# Editing a helical minibinder against Mini-ribonuclease 3

The target is Mini-ribonuclease 3 from Thermotogales, possibly a single domain of the protein. Its binding site spans helices and loops, with aliphatic and aromatic side chains interspersed with lysines.

Target sequence: MDIFSKVKPNININELSTDSLAYIGDAVFNLYVKLYYFKKTSVRKLHKNTHSIVNRDHQALLLDKILPLLTEEEFSYVKRGINSKGAGKYGNDPAYRKSTGFEVLIGFLYLKNEDRLYNLLTEVLK

Starting binder, 63 residues in three helices: DAELRAHFTEEELRALRQIAADFFRSLRQLARTAGAPPGTDADFRELVRLVRRVVLARPRAAQ

All structures and binding effects here are model predictions, so experiments might show something different.

At the start, binder helix 2 runs from target V43 and F38, across A27 and L31, to Y23 and I11. Binder helix 3 lies against target F4 and L35. Each design is compared with the parent sequence, the best one up to that point.

## Design 1: T33→V and E46→D

There is reason to expect that T33→V with E46→D makes binding stronger. Binder T33, in helix 2, has no stable contact, whereas valine grazes target L16 and S20. In helix 3, binder E46 rests on target F4 close to the like charges of D2 and E114, while the shorter aspartate lies against target I3 and K6.

Binder L50 also gains target I3 and L35, and binder Q29 loses its hydrogen bond to target Y23. Added nonpolar surface or reduced repulsion could contribute, but neither edit can be credited alone. Both are carried forward.

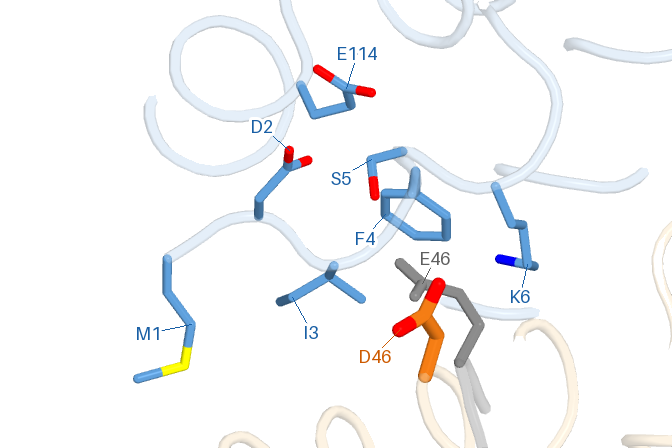
E46→D, with the old side chain gray, the new one orange, and target residues including D2, I3, F4, K6 and E114 blue. Throughout, dashed lines are the polar contacts of just the one model drawn; a bond that most other predictions lack is treated as absent in the text.

## Design 2: Q29→R

In our computational screen, Q29→R is predicted to weaken binding. Both side chains lean on target Y23 from helix 2, so the added charge finds no new partner. Binder R49 gains a salt bridge with target D2, but binder L27 and L50 lose target V7 and L31, respectively. Those nonpolar losses may outweigh the gain, and Q29 stays.

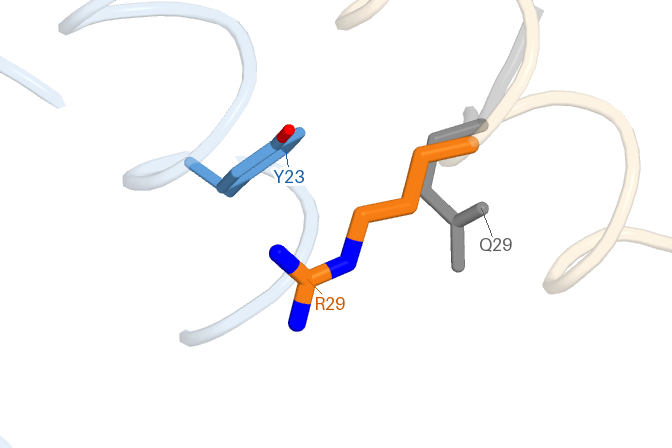
Q29→R beside target Y23.

## Design 3: A15→K

Were the binder to take on A15→K, the predicted result would be a large loss of binding. The helix 2 alanine sits against target F38 and V43. Lysine keeps these neighbours and hydrogen-bonds to the backbone of target K39 and T41.

However, the binder shifts: its E11 and E12 leave target V43, and E12 loses its salt bridge with target K39. The likely inference is that a long side chain cannot fit here without displacing its neighbours. The edit is dropped.

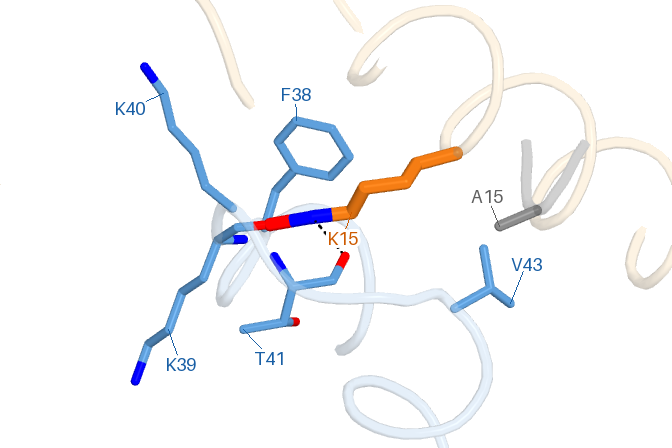
A15→K with target F38, K39, K40, T41 and V43.

## Design 4: S26→P

When you put S26→P into the binder, predicted affinity falls. Proline meets target Y23 as serine does, but further along helix 2, binder Q29 loses target Y23 and binder A34 loses target I11. Proline lacks the amide hydrogen that a helical hydrogen bond requires, so it may distort this stretch. Serine stays.

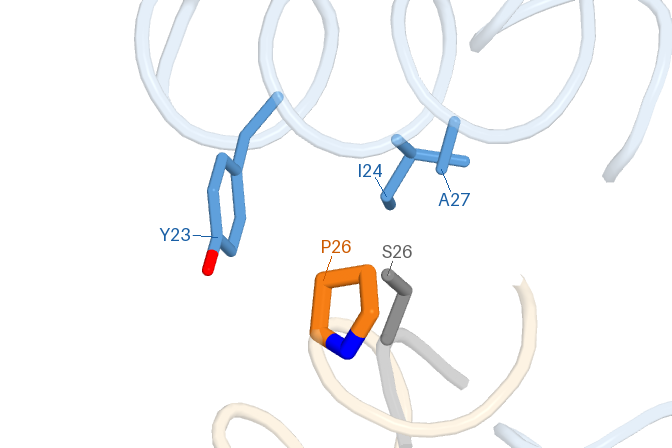
S26→P with target Y23, I24 and A27.

## Design 5: R53→F

R53→F is expected to make binding neither appreciably stronger nor weaker. In helix 3, arginine lies along target M1 and Y118, while phenylalanine only brushes Y118. Binder L50 also loses target L31. Tolerance of such different chemistry suggests that the arginine contributes little. The parent sequence is retained.

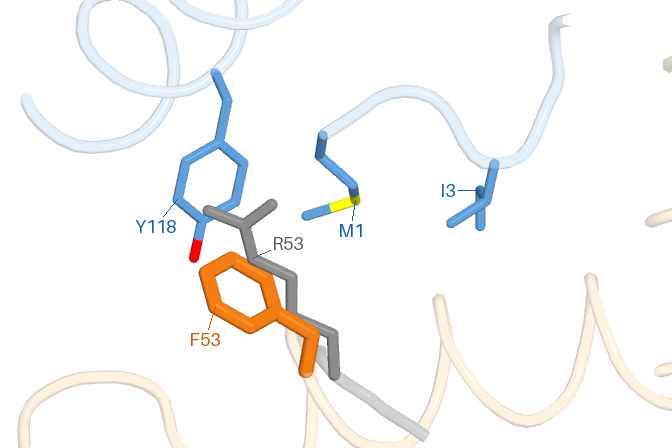
R53→F with target M1, I3 and Y118.

## Design 6: A36→L

Our screen predicts that A36→L weakens binding. From the loop after helix 2, alanine skims target N10 and I11, and leucine makes fuller contact with target K8 and I11. Binder F24 and L30 gain target I3 and Y23, respectively, but binder Q29 loses target Y23 and binder A34 loses target I11. The larger residue may rearrange the end of the helix more than it extends the interface. It is not kept.

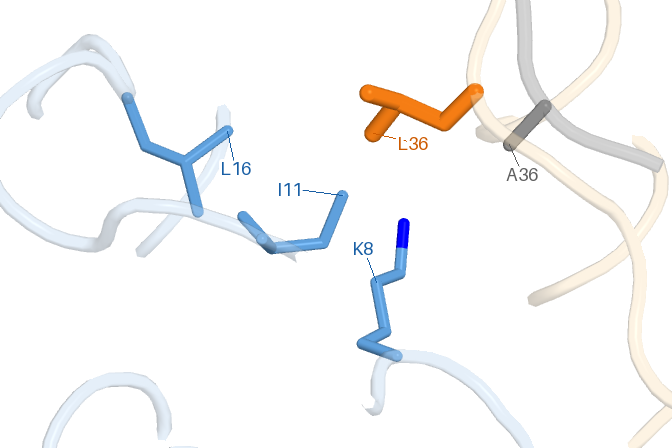
A36→L with target K8, I11 and L16, the old binder overlaid on the new pose.

## Design 7: R45→D and R58→K

Were the binder to adopt R45→D and R58→K, the expected result would be improved binding. Both lie in helix 3. Position 45 has no persistent target contact before or after, and K58 gives up the arginine's hydrogen bond to the backbone of target F38 without replacing it.

The new interaction is elsewhere, a salt bridge between binder D43 and target K6. A less positive helix may suit this lysine-bearing surface, although the separate effects of the edits are unknown. Both enter the parent sequence.

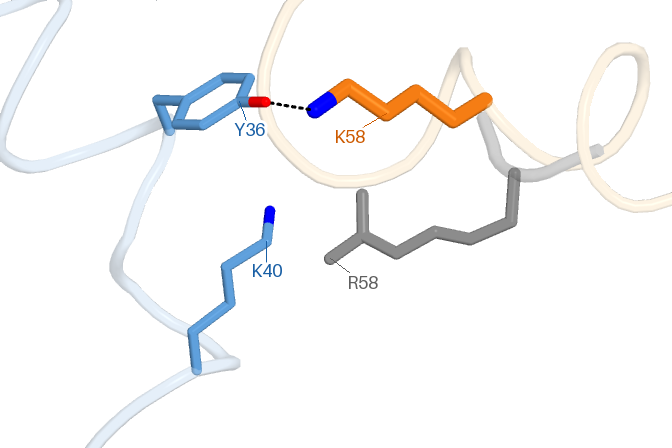
R58→K with target Y36 and K40, the old binder overlaid on the new pose.

## Design 8: L30→V and P37→T

With L30→V and P37→T in the binder, computed affinity falls. The helix 2 leucine reaches target I11, S20 and I24, whereas valine meets target Y23 and I24. At loop position 37, proline and threonine both just graze target P9 and N10.

Binder Q29 recovers its hydrogen bond to target Y23, while binder T40 loses one to the backbone of target K6. Valine's shorter reach or the loss of proline's rigidity could be responsible. Neither edit is kept.

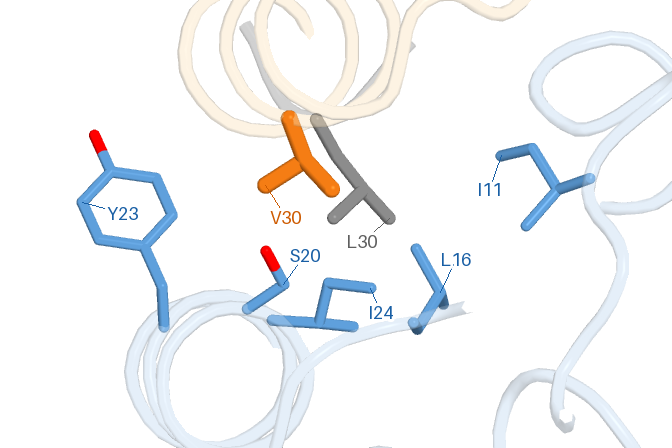
L30→V with target I11, L16, S20, Y23 and I24.

## Design 9: P37→R

There is reason to expect weaker binding from P37→R. The proline's light contact with target P9 and N10 disappears, and arginine finds no lasting partner. Binder R49 also comes close to the like charge of target K6. Repulsion may contribute, as may a looser loop, which would also fit the design containing T37. Proline stays.

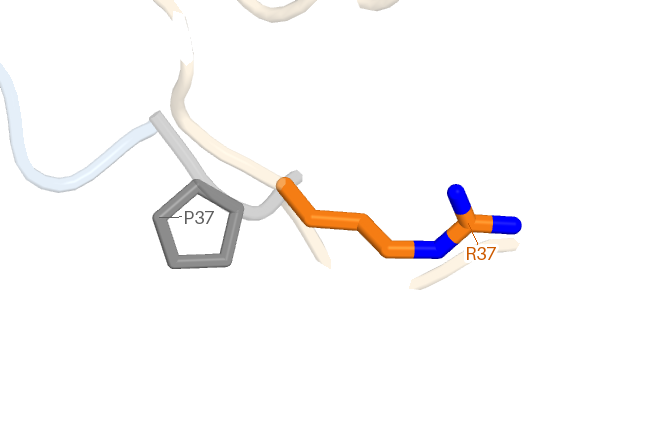
P37→R, with no target residue near enough to draw.

## Design 10: D46→S

In our screen, D46→S is predicted to leave binding about unchanged. Binder D46 and D43 both lose their salt bridges with target K6. Serine instead hydrogen-bonds to the backbone of target I3 and rests against target F4. The new contacts may offset the lost ones, and the parent sequence keeps D46.

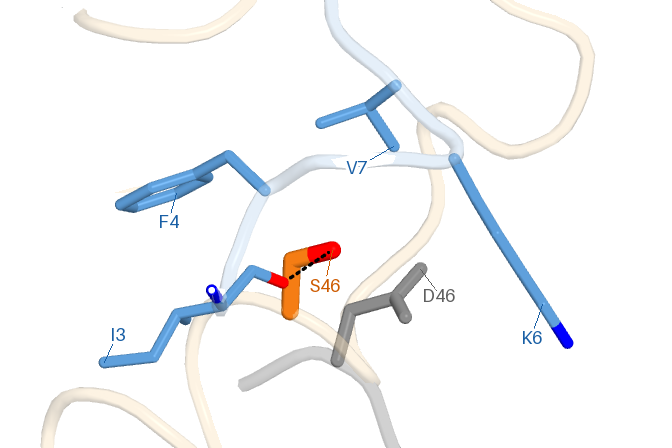
D46→S with target I3, F4, K6 and V7.

## Design 11: A15→I

Were the binder to take on A15→I, a loss of binding would be expected. Isoleucine touches target F38 and V43 just as alanine does, but binder E12 loses close contact with target K39 and V43, and binder I19 loses target F38. Both a charged and a nonpolar replacement now disturb neighbouring contacts, which points to size as the problem. Alanine stays.

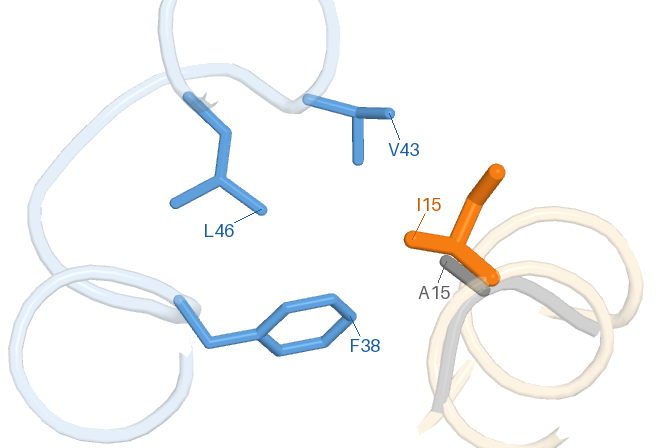
A15→I with target F38, V43 and L46.

## Design 12: V55→E

When you put V55→E into the binder, modelled affinity drops. This helix 3 valine nestles against target L35 and F38. Glutamate leaves them to lie beside target K39, without forming a salt bridge. Binder T40 and D43 also lose their polar links to target K6, and binder R53 leaves target Y118. A carboxylate is probably a poor match for the hydrophobic patch that valine covers, and the edit is dropped.

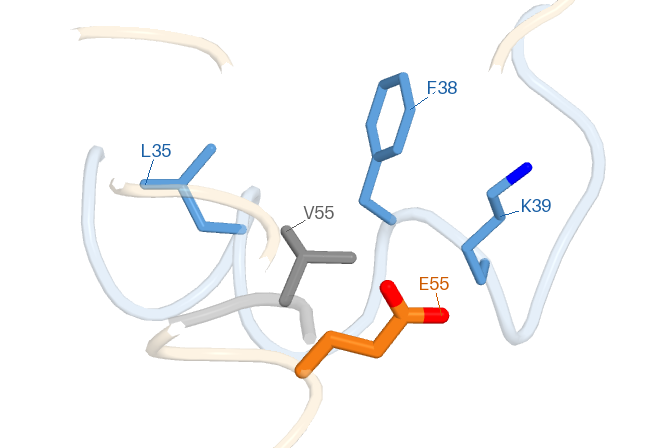
V55→E with target L35, F38 and K39.

## Design 13: D46→E

There is reason to expect that D46→E makes binding much stronger. The aspartate's salt bridge with target K6 gives way to faint contact with target K6 and V7. Elsewhere, binder L30, L47 and V55 gain target L16, V7 and K39, respectively, while binder E12, F24 and L27 lose close contact with target K39, V7 and I24.

These exchanges do not readily explain so large an effect. The edit restores the starting residue in a binder that now carries V33, D45 and K58, a reminder that the paired edits in Design 1 never established a benefit for aspartate itself. E46 is carried forward.

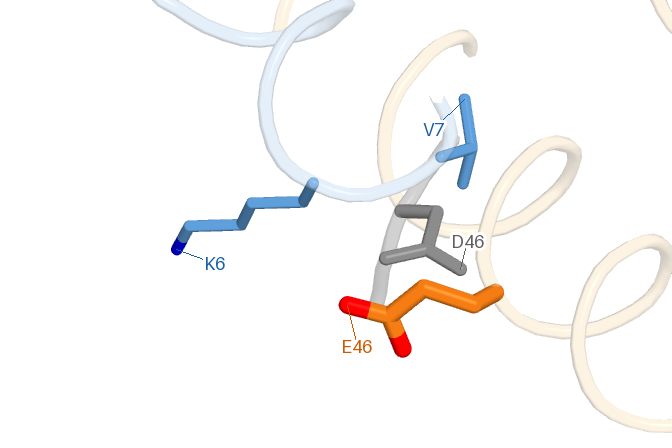
D46→E with target K6 and V7.

## Design 14: P59→V

Our computational screen predicts that P59→V strengthens binding. Near the end of helix 3, proline hardly reaches target K39, whereas valine settles against it. Binder E12 regains close contact with that lysine as binder V55 loses it, and binder A61 leaves target K40. Valine may cover the aliphatic part of the lysine better, and removing proline may regularize the helix. V59 joins the parent sequence.

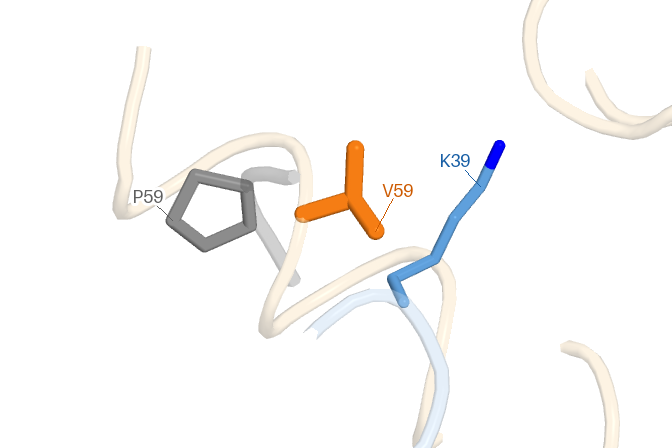
P59→V beside target K39.

## Design 15: L16→Y and F23→Y

Were the binder to carry L16→Y and F23→Y, the predicted result would be weaker binding. Both lie in helix 2. Position 16 stays against target F38. Binder Y23 keeps the phenylalanine's contacts with target A27, V28 and L31, adds target F4, and hydrogen-bonds to target Y110 instead of resting on it.

Binder F8 and E12 pick up target K40, but F8 leaves target F38 and K39, and the backbone of binder H7 loses its hydrogen bond to target K39. Extra bulk at 16 or a hydroxyl in the largely nonpolar pocket around 23 could be the cost. Neither edit is kept.

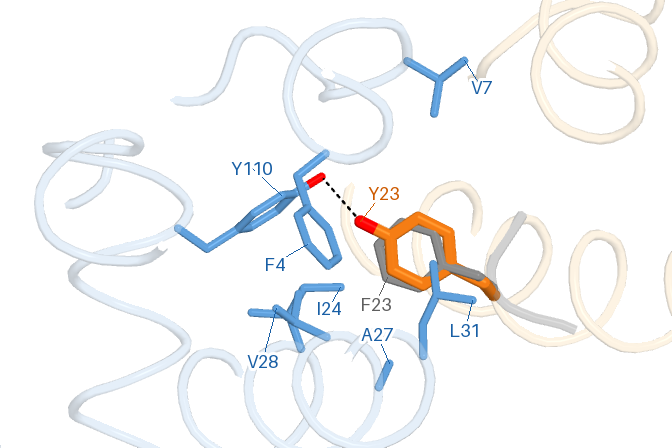
F23→Y with target residues including F4, A27, V28, L31 and Y110.

## Design 16: E46→A and L50→R

When you put E46→A and L50→R into the binder, predicted affinity roughly holds. In the parent sequence, binder E46 now lies against target V7, which alanine only brushes. Binder L50 contacts target F4, while arginine moves to target I3 and hydrogen-bonds to the backbone of target D2. Both edits may be tolerated, or their effects may cancel. The parent sequence stands.

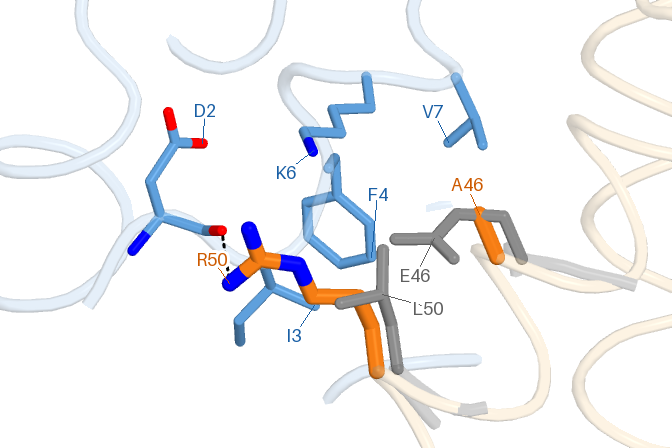
E46→A and L50→R with target D2, I3, F4, K6 and V7.

## Design 17: D41→S

D41→S is expected to leave binding much as it is. Neither side chain makes a sustained target contact from this early position in helix 3, which is consistent with the lack of effect. D41 stays.

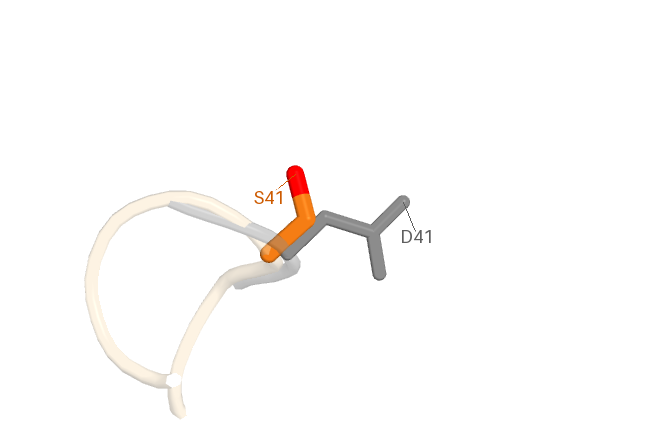
D41→S, with no target residue near enough to draw.

## The resulting binder

The best overall is Design 14, which is predicted to bind far better than the starting binder and has a confidently modelled interface. It carries T33→V, R45→D, R58→K and P59→V, with position 46 back at glutamate.

Final sequence: DAELRAHFTEEELRALRQIAADFFRSLRQLARVAGAPPGTDADFDELVRLVRRVVLAKVRAAQ

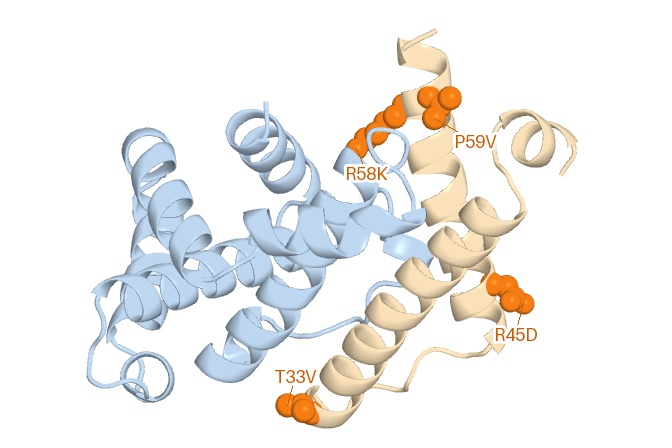
The whole final complex, with the target pale blue, the binder pale orange, and side chains that differ from the start as orange spheres.

## What this target wants from a binder

The predictions favor a largely nonpolar face on helix 2. Binder F23 sits among target A27, V28, L31 and Y110, and binder L30 reaches target I11, L16 and I24. Binder F8, A15, L16 and I19 gather around target F38, where position 15 does best when small. Alongside them, target K39 takes a salt bridge from binder E12 and a hydrogen bond with the backbone of binder H7.

On helix 3, the hydrophobic binder residues L47, L50, V51, V54 and V55 cover target I3, F4, V7, L35 and F38. The predictions favor valine over proline at binder position 59, and strongly favor glutamate over aspartate at 46 in the background where they are directly compared. Binder positions 41 and 53 tolerate the replacements tried.

The predictions argue against bulk at binder position 15, proline at 26, arginine at 29 or 37, leucine at 36 and glutamate at 55. Tyrosines at 16 and 23, and V30 with T37, are disfavored as pairs. A new hydrogen bond or a larger side chain is best judged together with the contacts its neighbours lose.